# Reshaping a nanobody against 7,8-dihydroneopterin aldolase

The target is 7,8-dihydroneopterin aldolase from a Chloroflexota bacterium: MNHSSDRIILNEMNFFAYHGVYPDEKKNGQNFIVDLELYTDLSTAGKSDNLKHTIDYSNVYEIIKQIMETSSKNLLESLCEEISKTLLESFKISSVRIKIKKPDIKLSGDEIGYAAIEIFRTKI

The binder starts as this nanobody: QVQLVESGGALVQPGGSLRLSCAASGFEVKRGFARWYRQAPGKEREWVAGMNSRTNLKSYEDSVKGRFTISRDDARNTVYLQMNSLKPEDTAVYYCNVLGQEQYWGQGTQVTVSS

Backbone model:
């Protein structure tokens, strides 16, 4: 309860990948930017200064990289679901917030700043 | 202690086949991403194949698609790489890797494809 807002943050992770529903997206690829929050109690590691008492976020990054760069999904929602489920099963965390954006997207031929999907998932 | 031990590397002729094994002890391979990497002389280690244990989705580097198959045997706690239609460019030390909360590497096994 007292540490329920403790989290590990990985923001602005950039991946070039081939997700999307349109043929141009699947053929040409685009950049995706991932922001991630892993909710877990950080107090034990903060006291002990021992990596084994926390989550090694380099391993988290590698898992996200593996999913982003070795699959092709139609929807950002599907990417968010797969990443969140994988992280919740692989690490000792209570919940995860993940946002994936397409910074180079065009809608109806027009450029916009970005489109993104953000979800929050809790371990059941 | 946690350990990954690769085996099955050999000298083989072009067009041949090999099956690499990676036996794990001290943890369960079904709980992470099982991966194979390779490193040719003078080159950087490169990813070859991966298997998401949660979804059983398998993925491959483009140059090995259709020729290599990753798999696992949970009863033996072992990851495999079936390599068919081997080419000289497949010559490398092959490393087993498991990625999860911890990351583990094997010591490597040499594959040489040469006439």

The site is mostly helical. One stretch of the target presents Asn59, Glu62, Ile63, Gln66, Ile67 and Thr70, mixing hydrophobic and polar side chains. Another presents the more charged Glu82, Lys85, Thr86 and Glu89. Numbering runs sequentially along each chain, without an antibody scheme.

All structures and outcomes here are computed predictions, untested by experiment. Each variant is built from the running best, initially the starting nanobody, and compared with it.

## Leu57→Tyr

What does an aromatic ring do at this CDR2 position?

Result: A predicted loss. The binder's Leu57 only grazes target Ser71, and with tyrosine the nanobody cannot be placed reliably. So faint an original contact does not explain the outcome.

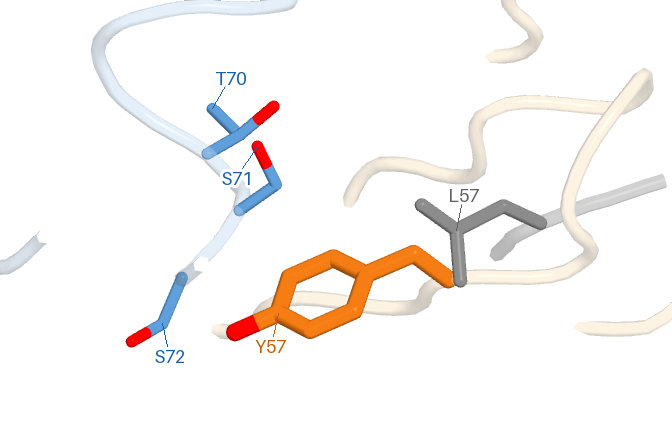
Leu57→Tyr near target Thr70, Ser71 and Ser72, with the old side chain gray, the new one orange and target residues blue. These views use one predicted model apiece and draw its polar contacts as dashes; the text goes by what most predictions agree on, which may be fewer bonds.

## Gln101→Thr

How does a shorter polar residue fare in CDR3?

Result: The replacement is expected to hurt. The binder's Gln101 rests against target Phe91 and hydrogen-bonds through its backbone to target Asn59. The variant has no dependable binding position, so a poor fit for short, branched threonine is only an inference.

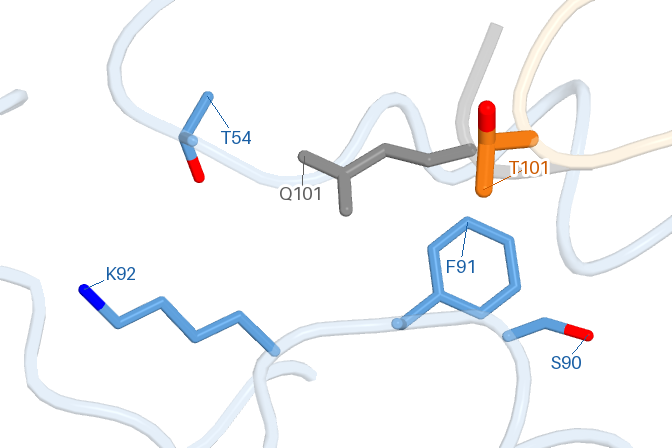
Gln101→Thr beside target Thr54, Ser90, Phe91 and Lys92.

## Arg54→Lys

What happens when CDR2 trades one positive residue for another?

Result: Little predicted change, and arginine stays. The binder's Arg54 forms a salt bridge with target Glu89, lies along Lys85 and Glu89, and hydrogen-bonds to Thr86 and the Glu82 backbone. Lysine loses those hydrogen bonds but keeps the bridge and packing, suggesting that a long, positive side chain is what matters here.

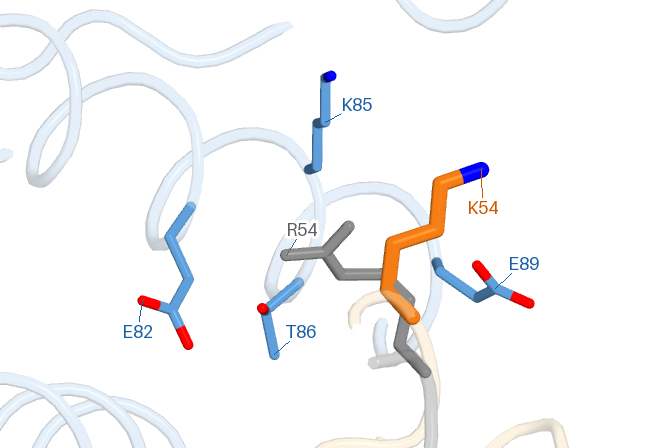
Arg54→Lys with target Glu82, Lys85, Thr86 and Glu89.

## Leu99→His

How does histidine compare with leucine in CDR3?

Result: A large predicted loss. The binder's Leu99 nestles against target Asn59, Glu62 and Ile63, while the histidine variant finds no convincing placement. A flat, polar ring is probably a poor substitute for an aliphatic side chain beside that isoleucine.

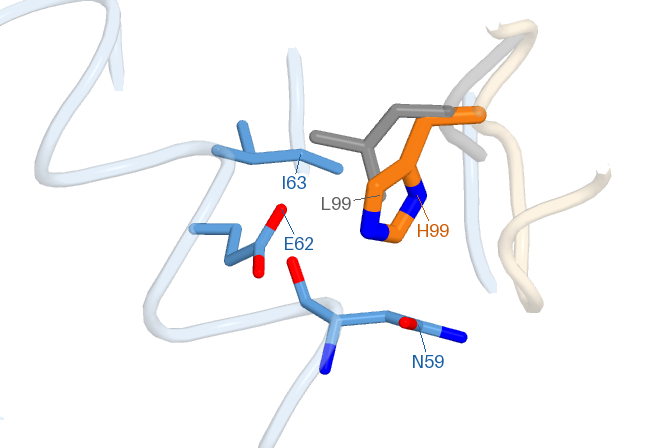
Leu99→His laid onto the earlier design's pose, with target Asn59, Glu62 and Ile63.

## Gly100→Tyr

What follows from giving this CDR3 glycine a side chain?

Result: Tyrosine is expected to hurt. The binder's Gly100 sits at the fringe of target Asn59, Ile63 and Phe91, and the variant's position is uncertain. The loop may need glycine's flexibility or lack room for a ring.

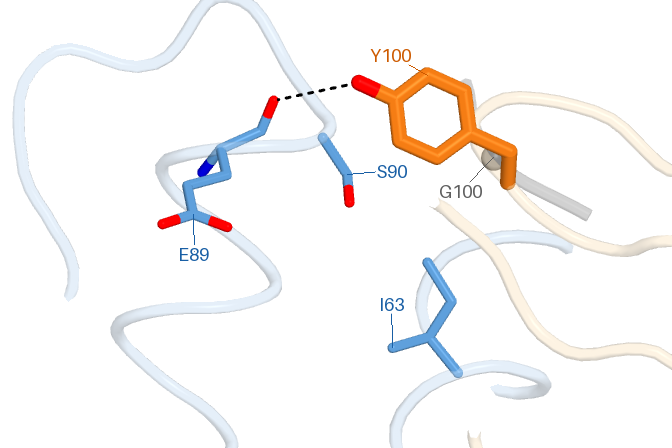
Gly100→Tyr near target Ile63, Glu89 and Ser90.

## Leu99→Ile/Gln103→Asn

What do two conservative CDR3 replacements do together?

Result: The prediction holds level, and neither is kept. Like leucine, the binder's Ile99 covers target Asn59, Glu62 and Ile63. The shorter Asn103 loses glutamine's hydrogen bonds to target Asn59 and Glu62, which suggests they are dispensable. A backbone bond to target Asn59 also passes from binder Gln101 to Gly100.

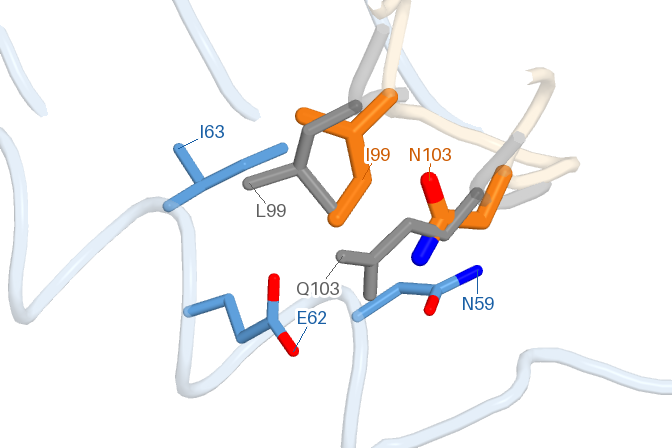
Leu99→Ile/Gln103→Asn with target Asn59, Glu62 and Ile63.

## Lys30→Ser/Ser53→Pro

What comes of a serine in CDR1 and a proline in CDR2?

Result: A large predicted gain, making this the running best. Neither position holds a steady target contact before or after. Elsewhere, binder Arg54 gains a salt bridge to target Glu82, while binder Gln103 loses its hydrogen bond to target Glu62. Proline restricts the backbone and may help position neighbouring Arg54, though this variant cannot separate the two replacements.

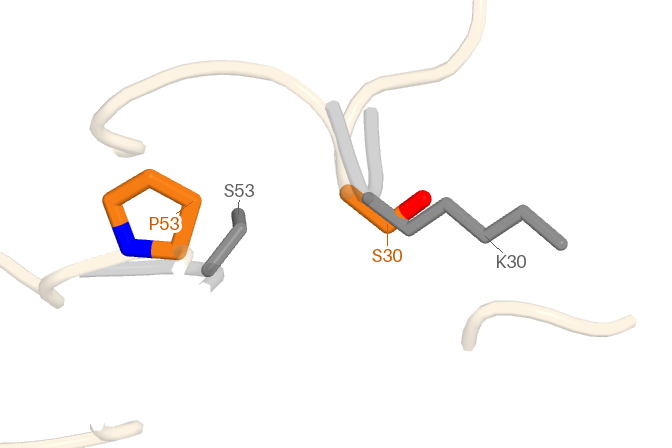
Lys30→Ser/Ser53→Pro, with no target residue close enough to draw.

## Phe33→Tyr/Leu99→Ile

How does an added hydroxyl in CDR1 combine with isoleucine in CDR3?

Result: The pair is expected to hurt. The binder's Tyr33 keeps phenylalanine's contacts with target Ile63, Gln66 and Ile67 but loses Thr86, and binder Arg54 loses its bridge to target Glu82. Isoleucine meets the same residues as leucine. The hydroxyl may be unwelcome on this largely hydrophobic patch, but its effect is not isolated.

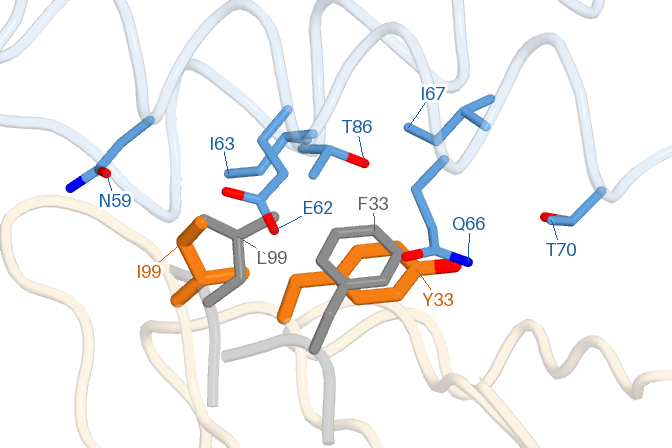
Phe33→Tyr/Leu99→Ile with target Asn59, Glu62, Ile63, Gln66, Ile67, Thr70 and Thr86.

## Arg31→Ser/Leu57→Tyr

What if the CDR2 tyrosine comes with a smaller residue in CDR1?

Result: No appreciable predicted change, so the running best stands. Serine gives up binder Arg31's faint contact with target Glu89, and tyrosine leans on target Ser71 as leucine now does. Binder Phe33 loses some packing. Since the same tyrosine is a predicted loss in the starting design, its effect seems to depend on the surrounding sequence.

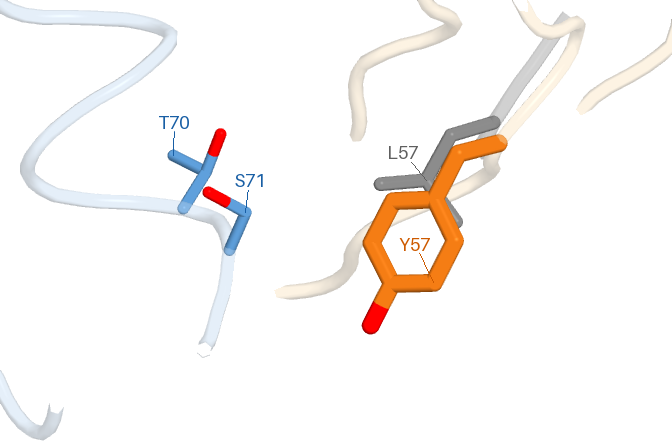
Leu57→Tyr beside target Thr70 and Ser71.

## Thr55→Ala

What does trimming this CDR2 threonine do?

Result: It is expected to help, and the variant becomes the running best. The binder's Thr55 only brushes target Glu82, and alanine makes no lasting contact. Elsewhere, binder Arg35, Trp47 and Pro53 gain packing against target Glu62, Gln66 and Thr86, respectively. Binder Phe33 leaves target Thr86, and binder Gln101 lets go of target Asn59 and Phe91. The benefit may be indirect, with a smaller residue letting the interface resettle.

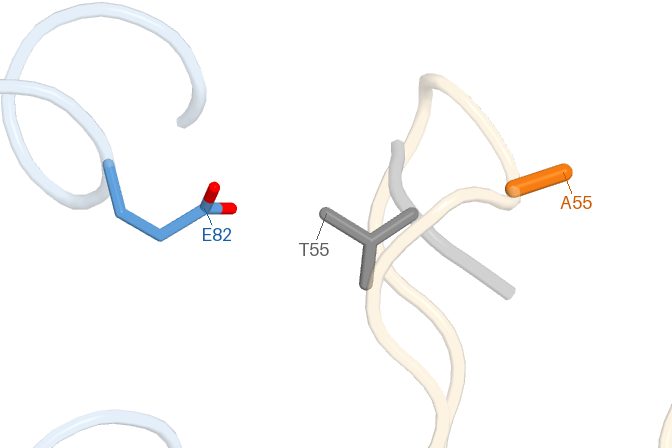
Thr55→Ala near target Glu82.

## Gln103→Arg

How does a positive charge fare at this CDR3 position?

Result: The prediction is essentially unchanged, and glutamine stays. The binder's Gln103 now only skims target Asn59 and Glu62, whereas arginine hydrogen-bonds to the first and forms a salt bridge with the second. The cost of ordering and desolvating arginine may cancel those bonds.

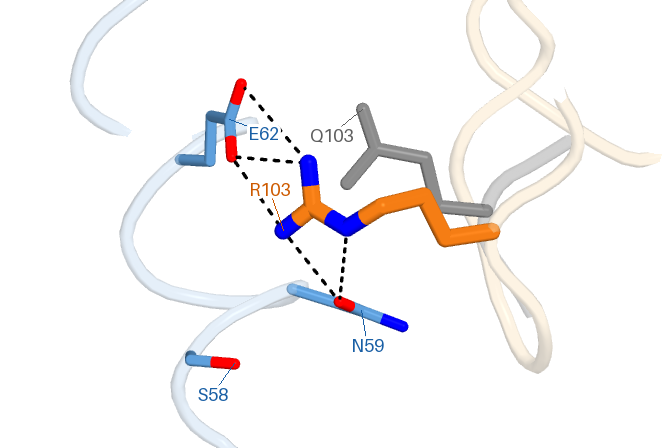
Gln103→Arg with target Ser58, Asn59 and Glu62.

## Ser59→Gln/Glu102→Gln

What do new glutamines in CDR2 and CDR3 bring?

Result: Neither a predicted gain nor a loss, and both are set aside. The binder's Ser59 touches and hydrogen-bonds to target Thr70. Glutamine keeps this and adds bonds to target Gln66 and Ser71, while binder Leu57 loses its contact with Ser71, perhaps offsetting them. Binder position 102 remains marginal to the interface.

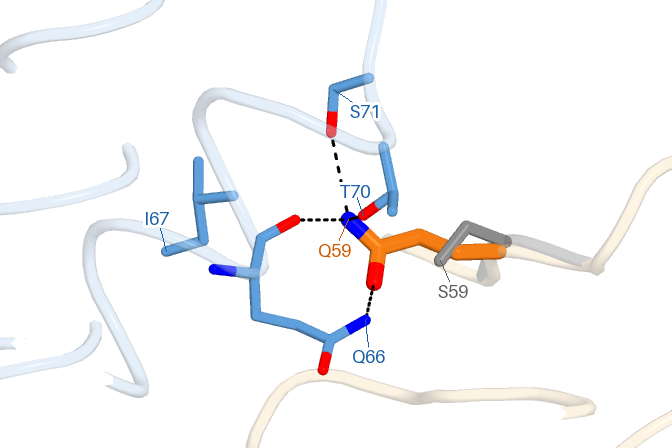
Ser59→Gln with target Gln66, Ile67, Thr70 and Ser71.

## Arg31→Tyr

What changes when a ring replaces this CDR1 charge?

Result: Predicted binding stays about the same, and arginine remains. Either side chain only grazes target Glu89 and Ser90, which probably explains the tolerance. Binder Gln103 regains a hydrogen bond to target Glu62 without evident benefit.

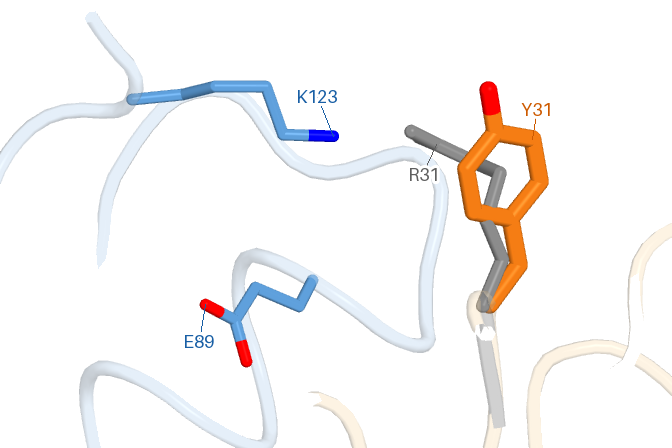
Arg31→Tyr near target Glu89 and Lys123.

## Ser59→Gly

How does the design respond to glycine at this CDR2 position?

Result: A predicted loss. Glycine gives up the serine's hydrogen bond and close fit to target Thr70, and binder Arg35 loses its bond to target Gln66. Serine and glutamine both engage Thr70, so a hydrogen-bonding side chain appears useful here.

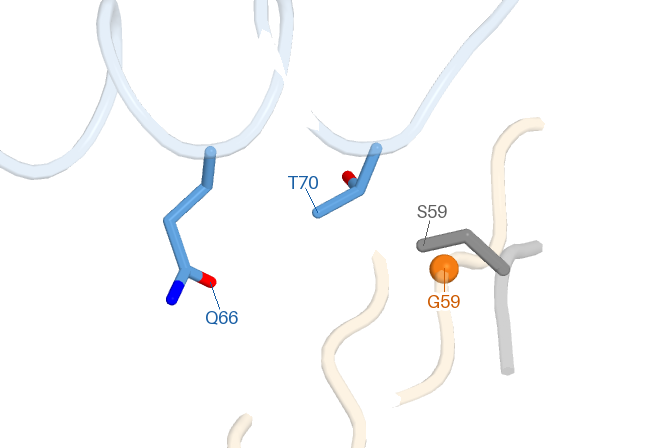
Ser59→Gly beside target Gln66 and Thr70.

## Gly100→Asp/Gln101→Met

What happens with an acid and a methionine side by side in CDR3?

Result: Together they are expected to hurt badly. In the running best, the binder's Gly100 backbone bonds to target Asn59, while its Gln101 lies against target Lys92 and bonds to the target backbone at Thr54, Ser90 and Lys92. The variant yields no trustworthy placement. Methionine lacks glutamine's amide and aspartate may crowd the loop, so either could be responsible.

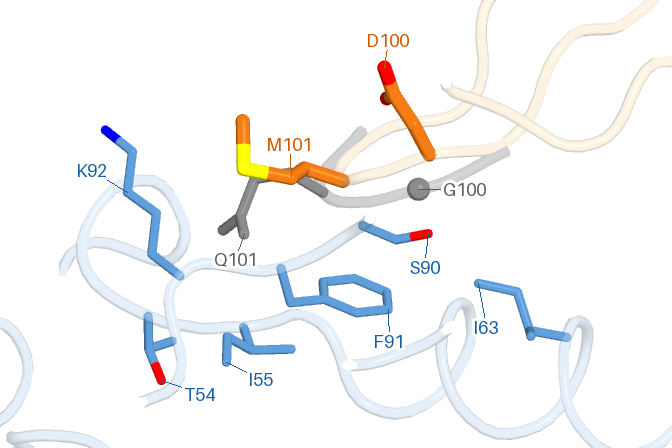
Gly100→Asp/Gln101→Met with target Thr54, Ile55, Ile63, Ser90, Phe91 and Lys92.

## Pro53→Asn

How does a polar amide compare with proline in CDR2?

Result: The predicted loss is large. The binder's Pro53 sits against target Thr86 and Glu89. Asparagine keeps the Glu89 contact and adds a hydrogen bond to target Ser90, but leaves Thr86. The new bond apparently cannot replace proline's fit or its hold on the backbone.

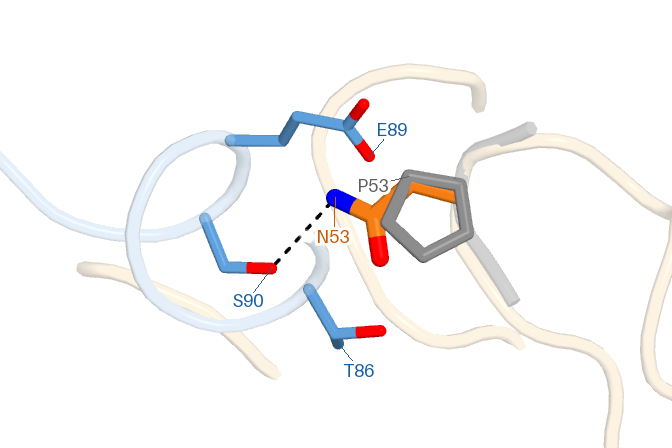
Pro53→Asn with target Thr86, Glu89 and Ser90.

## Pro53→Trp

What about a broad aromatic side chain in the same place?

Result: Tryptophan is expected to hurt greatly. Where proline fits against target Thr86 and Glu89, this variant cannot be positioned with any certainty. Added bulk and a freer backbone are both plausible causes.

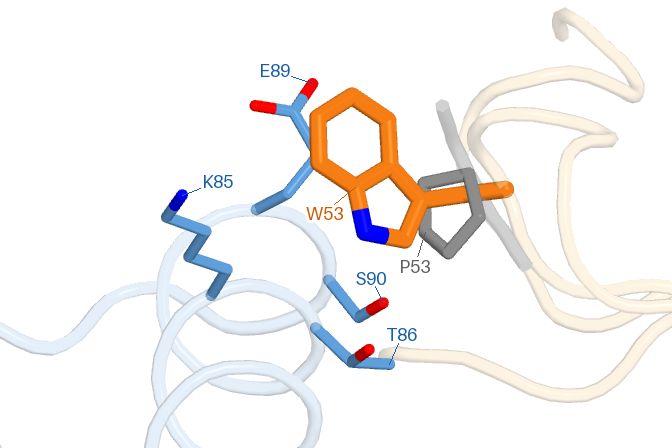
Pro53→Trp near target Lys85, Thr86, Glu89 and Ser90.

## Pro53→Ile/Leu99→Ile

How do isoleucines fare in CDR2 and CDR3 together?

Result: A large predicted loss. The binder's Ile53 meets target Glu89 and Ser90 rather than Thr86 and Glu89, while its Ile99 keeps leucine's contacts. Binder Phe33, Arg35 and Leu57 each lose some packing. Given the single replacements at position 53, removing proline is the likelier cause, though the pair does not prove it.

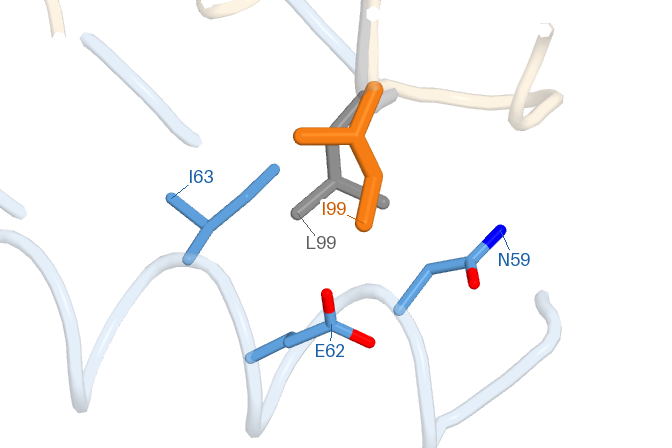
Leu99→Ile with target Asn59, Glu62 and Ile63.

## Arg35→Ser

What does a small, neutral residue do in place of this CDR1 arginine?

Result: It is expected to hurt. The binder's Arg35 lies against target Glu62, forms a salt bridge with it and hydrogen-bonds to target Gln66. Serine keeps none of this, presumably for lack of length and charge. Binder Trp47 picks up a bond to Gln66, but binder Phe33 loses target Ile67.

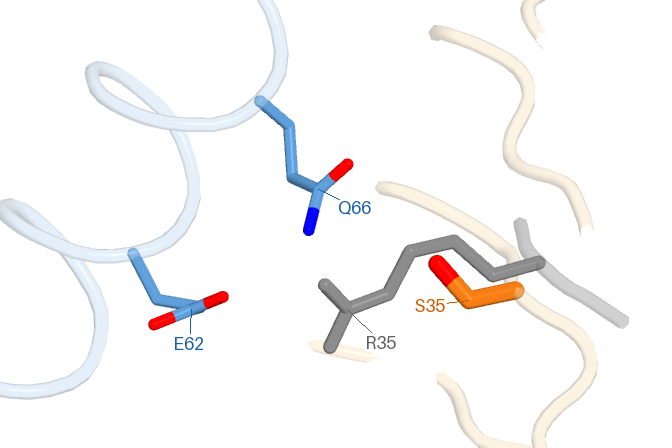
Arg35→Ser with target Glu62 and Gln66.

## Lys30→Ser/Ser53→Pro/Thr55→Ala

The overall best carries these three replacements, a large predicted gain over the start, and its interface is modelled with confidence. Only Pro53 among them steadily touches the target, suggesting that much of the benefit comes through loop shape.

Its sequence is: QVQLVESGGALVQPGGSLRLSCAASGFEVSRGFARWYRQAPGKEREWVAGMNPRANLKSYEDSVKGRFTISRDDARNTVYLQMNSLKPEDTAVYYCNVLGQEQYWGQGTQVTVSS

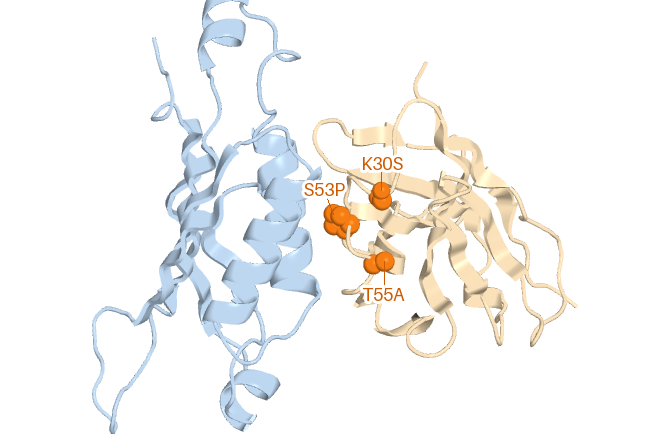
The final complex, with the target pale blue, the binder pale orange and side chains that differ from the start as orange spheres.

## What this target wants from a binder

The predictions favor a hydrophobic centre, with binder Phe33 and Leu99 covering the patch around target Ile63 and Ile67, and framework Trp47 against target Gln66 and Thr70. Long, positive side chains meet the surrounding acids: binder Arg35 pairs with target Glu62, and binder Arg54 with target Glu82 and Glu89. Lysine serves about as well at 54 in the starting design.

In the binder's CDR2, they favor proline at 53, a small alanine at 55 and a side chain at 59 that can hydrogen-bond to target Thr70. In CDR3, they favor keeping Gly100 and Gln101, which bond to target Asn59 and the nearby target backbone.

The changes to avoid are replacing the binder's Pro53, putting histidine at 99, shortening Arg35, removing the side chain at 59 and disturbing positions 100 and 101. Tyrosine at 33 is also suspect. Binder positions 31 and 103 look tolerant, and extra polar bonds at 59 or 103 bring no clear predicted gain.